Client: The site on mL53, a large ribosomal subunit protein from Saccharomycetales, mixes greasy side chains with charges of both signs, across helices and strands. How does a nanobody cover the one while satisfying the other?

The target sequence is: MITKYFTSAIVRMPPAGHAAKLARVFLAQIPPRQRTDIDVQFKLLNPTETAVPEIKVKFKDGTLLDVDPLTTSTREMVETFDRHSRKLQVEDALKE

The starting nanobody is: EVQLVESGGGLVQAGGSLRLSCVASGITVRYAGLAWYRQPPGNERDWVATIFDENLQYADSVKGRFTVSRDNAKNTLYLQMNSLEPEDTATYYCWDFMNDIWGQGTLVTVSS

Co-folded model of the target and the binder:
Amino acid sequence: MITKYFTSAIVRMPPAGHAAKLARVFLAQIPPRQRTDIDVQFKLLNPTETAVPEIKVKFKDGTLLDVDPLTTSTREMVETFDRHSRKLQVEDALKE
Amino acid sequence: EVQLVESGGGLVQAGGSLRLSCVASGITVRYAGLAWYRQPPGNERDWVATIFDENLQYADSVKGRFTVSRDNAKNTLYLQMNSLEPEDTATYYCWDFMNDIWGQGTLVTVSS
């Protein structure tokens, strides 16, 4: 997962299930040294909360993208965020 | 291999304080995503607190009484519990939610 162009992320993780596994994969792909550059707003949901799981990313160009953690596969999530990261990567290369 | 070992539980009078420890191996506590949970006798595990980078979150029932901290040199997570009430009686667990690894738990009993 290309994280260079992330500015912030919202992660609402339930304690178990597919959405929990997806949230773990998302967070694991952010290198610890980049977590000082990316504002990760994390919340662990408890079973009694009515809040829904969420993975949302804000990019350096101000674009907001999200995936539905209940239904999205790991591959779909990575492709969704990488598609926009690659667009920004091309734009950077043209400026160099 | 990731391992978490809780300690510091015991019997304490209402209004008292305890500090729980969660000693980690196989991870670096500084960079880990960690939570405290508790299981009252005969009940489900309840969330207590979460620490991830600079994010600290507490359950409403423990806000102002419990404090989570790290000692990176000792690779240890702490839970400082003040103003303990009988309702705080539970087995307390440390959870690495990044690797989905639980500690064995430490029992806290608060007597009135």
């Amino acid at each position: 997962m290309i994280t260079k162009y992330f500015t912030s992320a919202i992660v609402r993780m339930p304690p178990a299930g597919h959405a929990a596994k997806l949230a773990r994969v998302f967070l694991a792909q952010i290198p610890p040294r980049q977590r000082t550059d990316i504002d990760v707003q994390f919340k662990l949901l408890n079973p009694t909360e009515t809040a829904v799981p969420e993975i949302k990313v804000k990019f350096k160009d101000g674009t907001l993208l999200d995936v539905d953690p209940l239904t999205t596969s790991t591959r779909e999530m990575v492709e969704t965020f990488d598609r926009h990261s690659r667009k920004l990567q091309v734009e950077d290369a043209l400026k160099e | 291999e990731v391992q978490l070992v809780e300690s510091g539980g015991g019997l304490v009078q209402a209004g008292g304080s305890l500090r729980l420890s969660c000693v980690a191996s196989g991870i670096t506590v500084r960079y880990a995503g960690l939570a405290w949970y508790r299981q009252p006798p005969g009940n489900e595990r309840d969330w207590v607190a979460t620490i991830f980078d600079e994010n600290l979150q507490y359950a409403d029932s423990v806000k102002g009484r419990f404090t989570v901290s790290r000692d990176n040199a000792k690779n240890t997570l702490y839970l400082q519990m003040n103003s303990l009430e009988p309702e705080d009686t539970a087995t307390y667990y440390c959870w690495d939610f990044m690797n989905d690894i639980w500690g064995q738990g430490t029992l806290v009993t608060v007597s009135s």

Consultant: The structures and binding effects here, however plausible, are computed rather than measured. Numbering runs sequentially along each chain, not by an antibody scheme. At the start, the binder's CDR2 lies along the target strand around Phe42, CDR3 reaches the target's Met13, Arg24 and Leu27, and CDR1 meets its Pro32 and Arg35.

Client: Does Tyr31Ile, in CDR1, improve binding to the target?

Consultant: No, it is predicted to be roughly neutral. Isoleucine gives up the tyrosine's contact with the target's Pro32 but keeps the backbone hydrogen bond to Arg35, so the ring seems dispensable. The starting design stays.

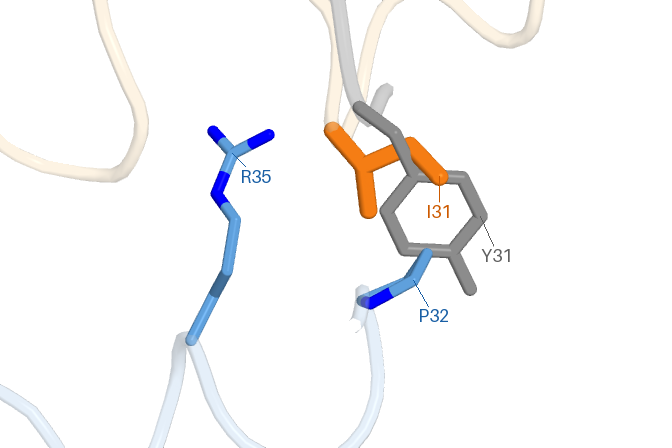
Tyr31Ile near the target's Pro32 and Arg35, with the old side chain gray, the new one orange and target residues blue. In every panel, a dashed line is a polar contact in that particular model; the discussion ignores those that don't recur across predictions.

Client: Comment on whether Phe97Val, in CDR3, favours or disfavours binding.

Consultant: It disfavours binding in the predictions. Phe97 rests against the target's Met13 and Phe42, whereas the variant has no reliable placement. Valine is probably too short to fill that greasy space.

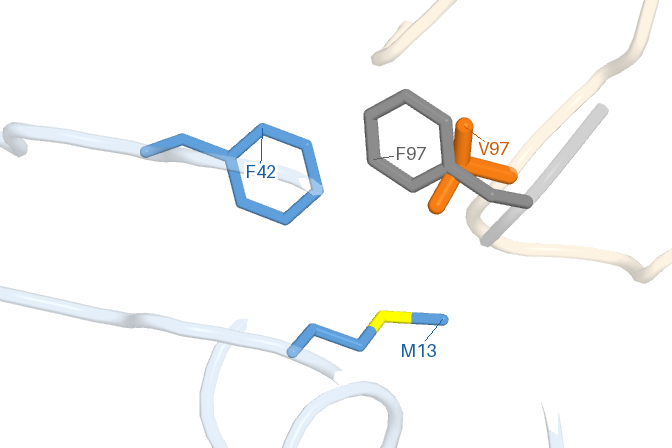
Phe97Val beside the target's Met13 and Phe42.

Client: If Phe97Tyr went in instead, would the complex be more or less stable?

Consultant: Less stable, as modelled, again without a trustworthy pose. The ring survives, but its added hydroxyl may be unwelcome near the target's nonpolar Met13 and Phe42. Phe97 stays.

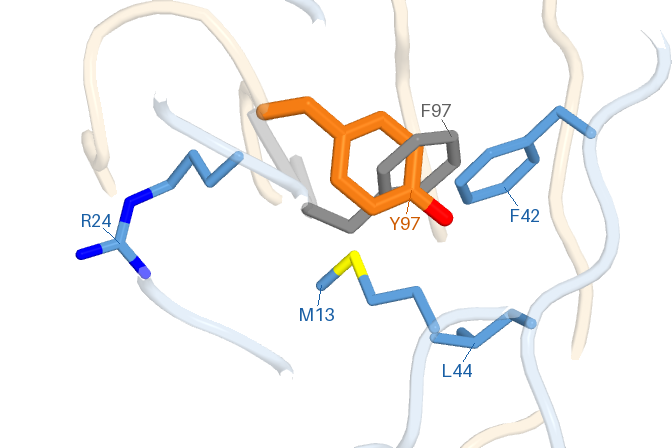
Phe97Tyr among the target's Met13, Arg24, Phe42 and Leu44.

Client: Do Gln57Trp in CDR2 and Trp95Leu in CDR3 together improve binding?

Consultant: No, predicted binding is worse. Gln57 hydrogen-bonds to the backbone of the target's Phe42 and lies against Lys43, while Trp95 only grazes Met13, Pro15 and Arg24. Losing the polar contact could matter, but the variant's position is uncertain and neither replacement can be blamed alone.

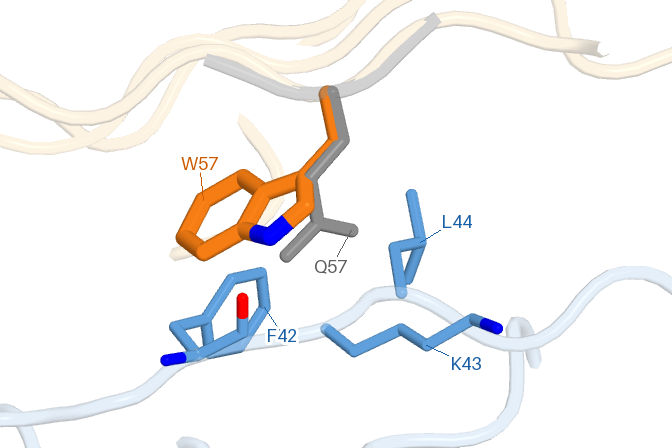
Gln57Trp, laid onto the earlier design's pose, by the target's Phe42, Lys43 and Leu44.

Client: Comment on how Phe97Met with Asp100Pro, both in CDR3, affects binding.

Consultant: The pair is predicted to disfavour it. The ring against the target's Met13 and Phe42 goes, as does the carboxylate that forms a salt bridge with Arg24. No dependable pose emerges, and either loss could be responsible.

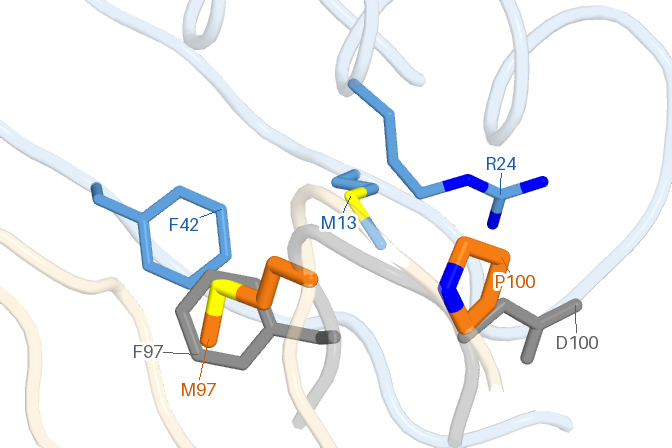
Phe97Met and Asp100Pro with the target's Met13, Arg24 and Phe42.

Client: With Asp100Ser alone, would the complex be more or less stable?

Consultant: Less stable, by prediction, and its arrangement is unresolved. Serine is short and uncharged, so it cannot replace the salt bridge to the target's Arg24. That suggests the charge pair helps anchor CDR3.

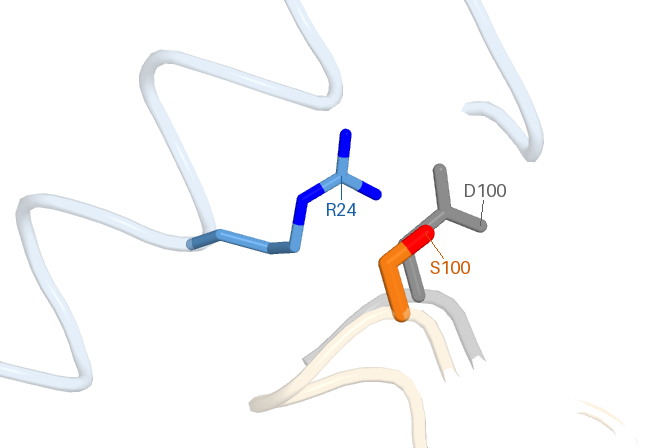
Asp100Ser next to the target's Arg24.

Client: Do Tyr31Asn and Ala35Leu, both in CDR1, improve binding?

Consultant: No, they make computed binding worse, with no convincing pose. The binder's Tyr31 meets the target's Pro32 and Arg35, while its Ala35 has no steady contact. Asparagine may be too polar, or leucine may crowd its neighbours; this trial cannot say which. The starting design remains the best so far.

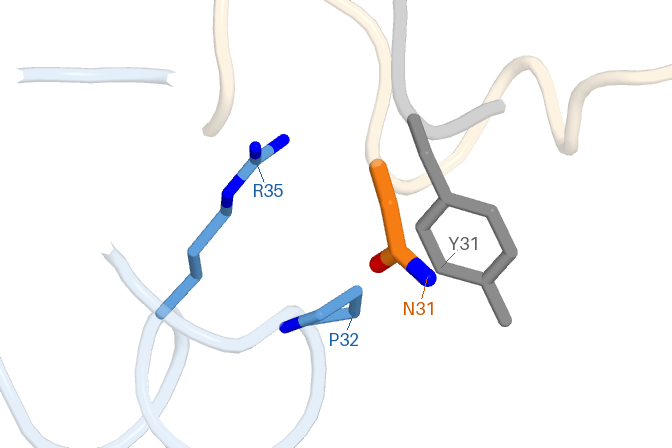
Tyr31Asn near the target's Pro32 and Arg35.

Client: Comment on whether Glu54Lys, in CDR2, favours or disfavours binding.

Consultant: It strongly favours predicted binding. Glutamate has no steady partner, whereas lysine forms a salt bridge with the target's Asp39, plausibly turning repulsion into attraction. The binder's Asn55 also gains contact with Gln41 and a hydrogen bond to the Phe42 backbone, and its Phe97 reaches Leu44, although its Phe52 leaves Val40. This becomes the best design so far.

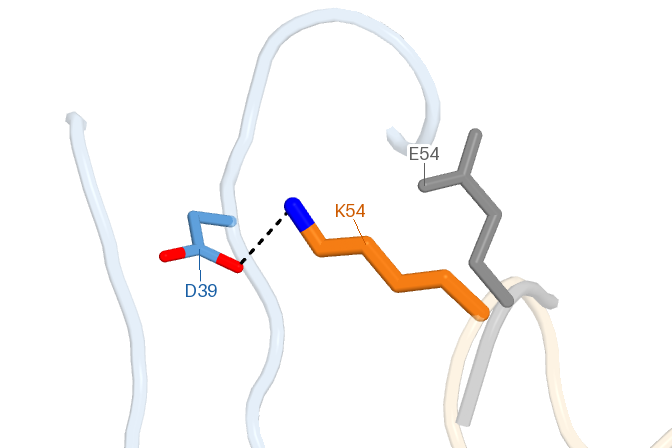
Glu54Lys with the target's Asp39.

Client: If Phe52Leu and Gln57Asp went into CDR2, would the complex be more or less stable?

Consultant: More stable, in the model. Leu52 keeps the target's Leu27 and Phe42 but lets go of Arg35. Asp57 trades a hydrogen bond to the Phe42 backbone for a salt bridge with Lys43. The binder's framework Tyr37 now meets Leu44, and its Phe97 no longer does. The new charge pair is an appealing explanation, but the replacements are not separated, and both carry forward.

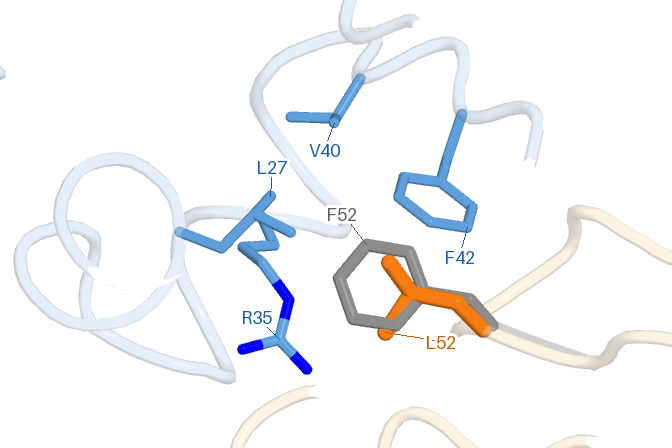
Phe52Leu among the target's Leu27, Arg35, Val40 and Phe42.

Client: Do Asp57Ser and Asp100Arg improve binding?

Consultant: No, predicted binding is far worse, and the binder cannot be placed reliably. The carboxylates paired with the target's Lys43 and Arg24 both disappear, and Arg100 would bring a positive charge towards Arg24. Each probably costs something, though their shares are unknown.

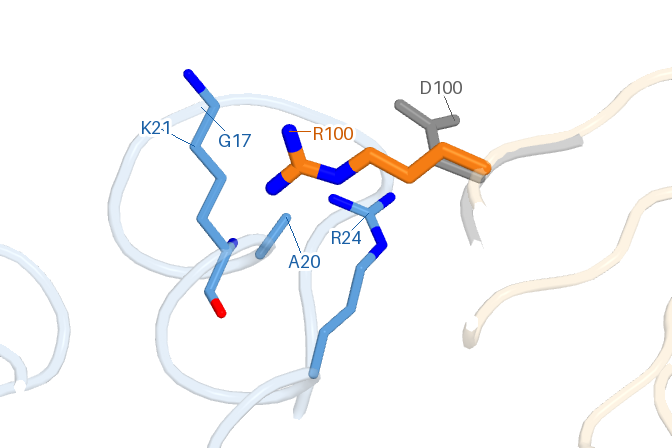
Asp100Arg, laid onto the earlier design's pose, near the target's Ala20, Lys21 and Arg24.

Client: Comment on the effect of Thr28Asp, in CDR1.

Consultant: It is expected neither to favour nor to disfavour binding. Neither side chain makes steady contact with the target, so the added charge apparently has no partner. Thr28 is retained.

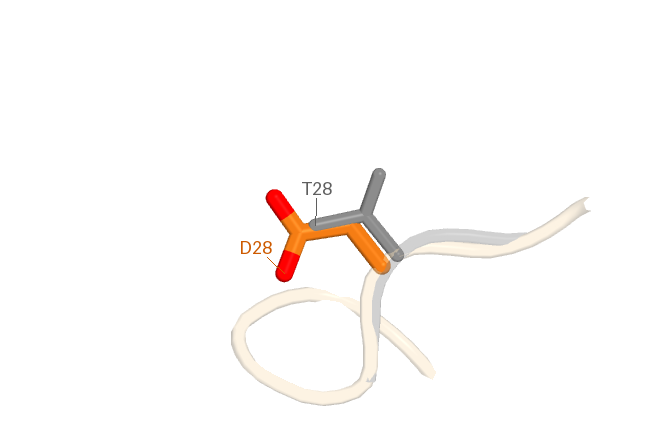
Thr28Asp, with no target residue close enough to be drawn.

Client: With Ala35Ser and Asp100Ser, would the complex be more or less stable?

Consultant: Less stable, as computed. The binder's residue 35 just brushes the target's Leu44 either way. Ser100 loses the salt bridge and hardly reaches Arg24, the likelier cause given its earlier result alone.

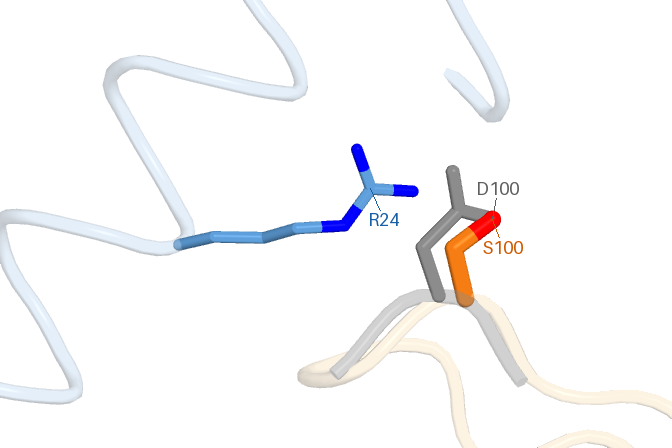
Asp100Ser facing the target's Arg24.

Client: Does Trp95Tyr, in CDR3, improve binding?

Consultant: No, it makes predicted binding far worse. In the best design so far, Trp95 lies against the target's Pro15 and Leu44; tyrosine exchanges that for a hydrogen bond to Arg24. The binder's Phe97 regains Leu44, but its Tyr37 loses that contact and its Asn55 stops packing against Gln41 and Phe42. Here one hydrogen bond seems poor compensation for the lost packing.

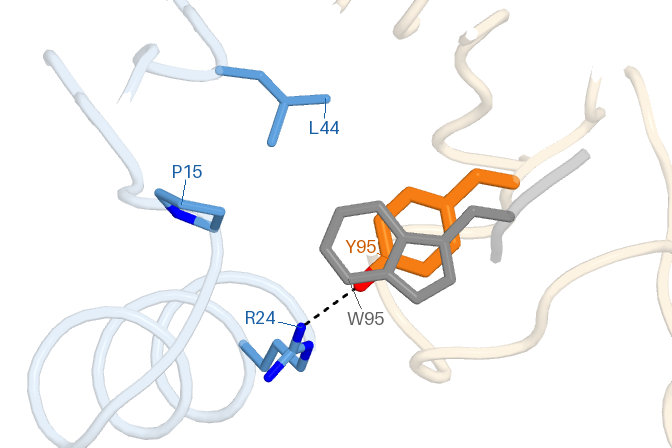
Trp95Tyr with the target's Pro15, Arg24 and Leu44.

Client: Comment on whether Asn55Phe, in CDR2, favours or disfavours binding.

Consultant: It strongly disfavours modelled binding. Asn55 hydrogen-bonds to the target's backbone at Val40 and Phe42 and nestles against Gln41 and Phe42. Phenylalanine cannot make those bonds and only skims Val40 and Phe42. This exposed strand backbone apparently needs a polar partner.

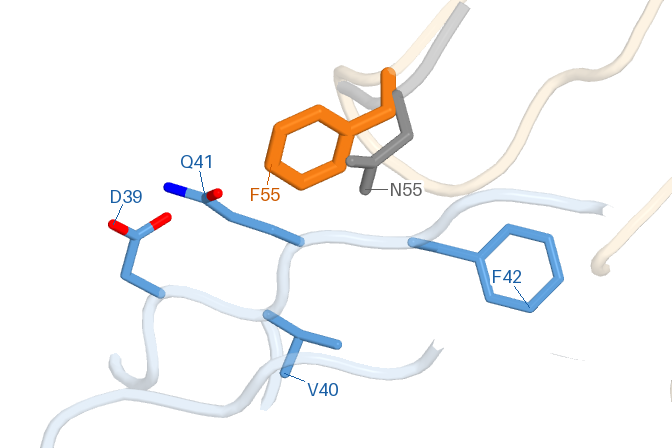
Asn55Phe along the target's Asp39, Val40, Gln41 and Phe42.

Client: If Phe97Leu and Asp100Gln went in, would the complex be more or less stable?

Consultant: Less stable, by prediction. Leu97 still touches the target's Met13 and Phe42 but lacks the backbone hydrogen bond that Phe97 now makes to Arg24. Gln100 touches Arg24 without a salt bridge. The binder's Met98 gains Arg24 and Ala28, while its Tyr37 and Trp95 lose Leu44, and Trp95 also loses Pro15. Mere contact with Arg24 seems insufficient, though either replacement could contribute.

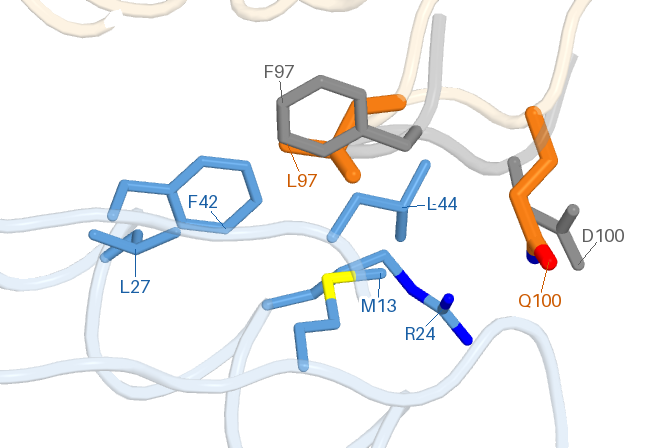
Phe97Leu and Asp100Gln among the target's Met13, Arg24, Leu27, Phe42 and Leu44.

Client: Does Asp53Trp in CDR2, combined with Trp95Tyr, improve binding?

Consultant: Yes, predicted binding improves. Residue 53 gives up a salt bridge with the target's Arg35, and its indole spreads across Leu27, Ile30, Arg35, Ile38 and Val40. Tyr95 again swaps Pro15 and Leu44 for a hydrogen bond to Arg24. The binder's Tyr31 gains packing on Arg35, its Leu52 reaches Val40 and its Lys54 bonds to the Asp37 backbone, while its Asn55 loses Gln41 and Phe42. Because Trp95Tyr alone fares far worse on the same design, the gain points to Trp53, probably through covering that hydrophobic patch. Both replacements carry forward.

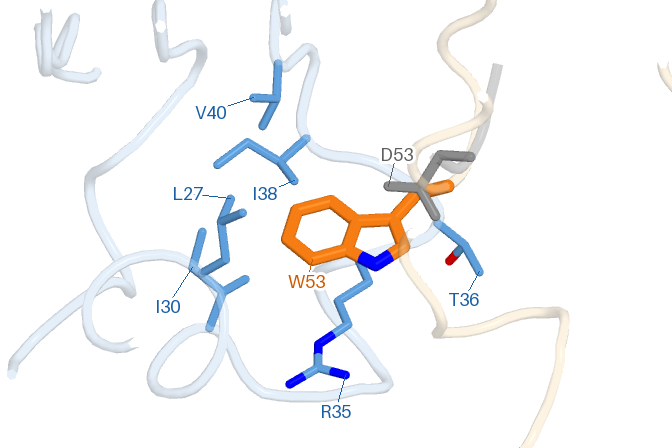
Asp53Trp among the target's Leu27, Ile30, Arg35, Ile38 and Val40.

Client: Comment on how Lys54Val with Phe97Met affects binding.

Consultant: The pair is predicted to disfavour it strongly, leaving no credible pose. Lys54 now bonds to the target's Asp37 backbone and lies against Asp39, while Phe97 covers Met13, Phe42 and Leu44 and bonds through its backbone to Arg24. Removing a positive charge beside acids and removing a well-seated ring could both hurt.

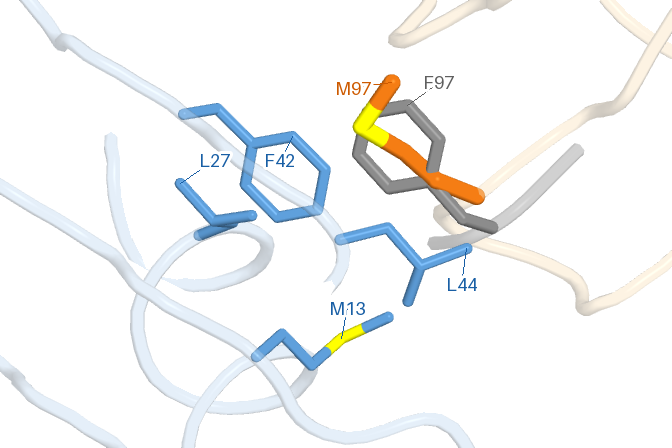
Phe97Met with the target's Met13, Leu27, Phe42 and Leu44.

Client: If Lys54Arg went in, would the complex be more or less stable?

Consultant: About equally stable, as modelled. Arginine keeps the hydrogen bond to the target's Asp37 backbone and leans on Asp37 instead of Asp39. Either long, positive side chain seems to suit this spot, and Lys54 stays.

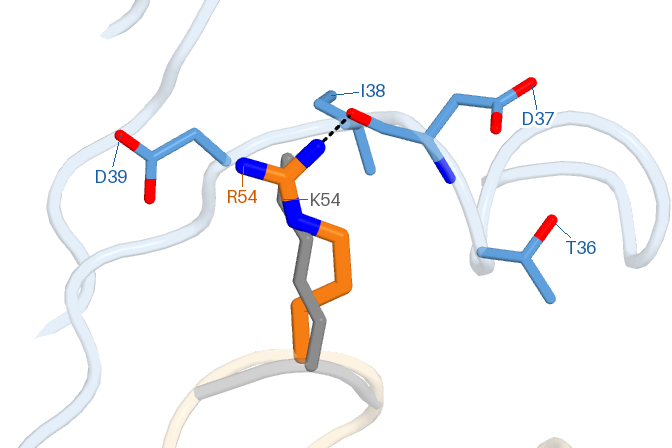
Lys54Arg beside the target's Asp37, Ile38 and Asp39.

Client: Which design is best overall?

Consultant: The one carrying Phe52Leu, Asp53Trp, Glu54Lys, Gln57Asp and Trp95Tyr. Its predicted binding is far better than at the start, and its interface is modelled with confidence.

Its sequence is: EVQLVESGGGLVQAGGSLRLSCVASGITVRYAGLAWYRQPPGNERDWVATILWKNLDYADSVKGRFTVSRDNAKNTLYLQMNSLEPEDTATYYCYDFMNDIWGQGTLVTVSS

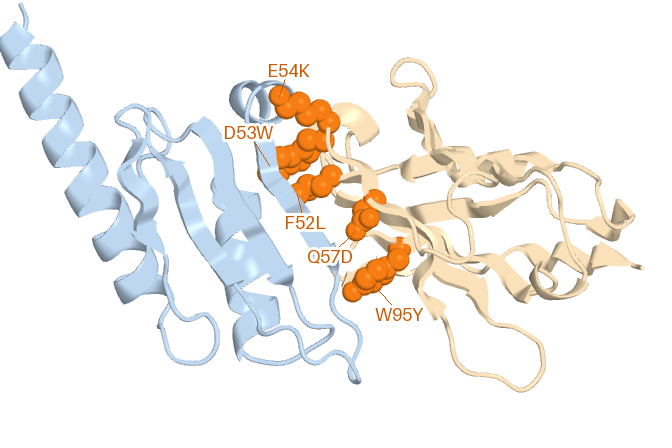
The final complex, with the target pale blue, the binder pale orange and side chains that differ from the start as orange spheres.

Client: So what does this target want from a binder?

Consultant: The predictions favour hydrophobic cover flanked by matched charges. Binder position 53 suits tryptophan, over the patch around the target's Leu27, Ile30, Ile38 and Val40, with leucine adequate next door at 52. Position 97 suits phenylalanine, against Met13, Phe42 and Leu44. Position 100 wants aspartate for Arg24, and position 54 wants lysine or arginine near Asp37 and Asp39. Aspartate at 57 can pair with Lys43, although its benefit is not isolated and that bridge is not among the final design's main contacts.

The predictions argue against shrinking or hydroxylating Phe97, removing the charge at 100, keeping glutamate at 54, or putting phenylalanine where Asn55 meets the target's strand backbone. Tyrosine at 95 is supported only alongside Trp53, and may simply be tolerated there.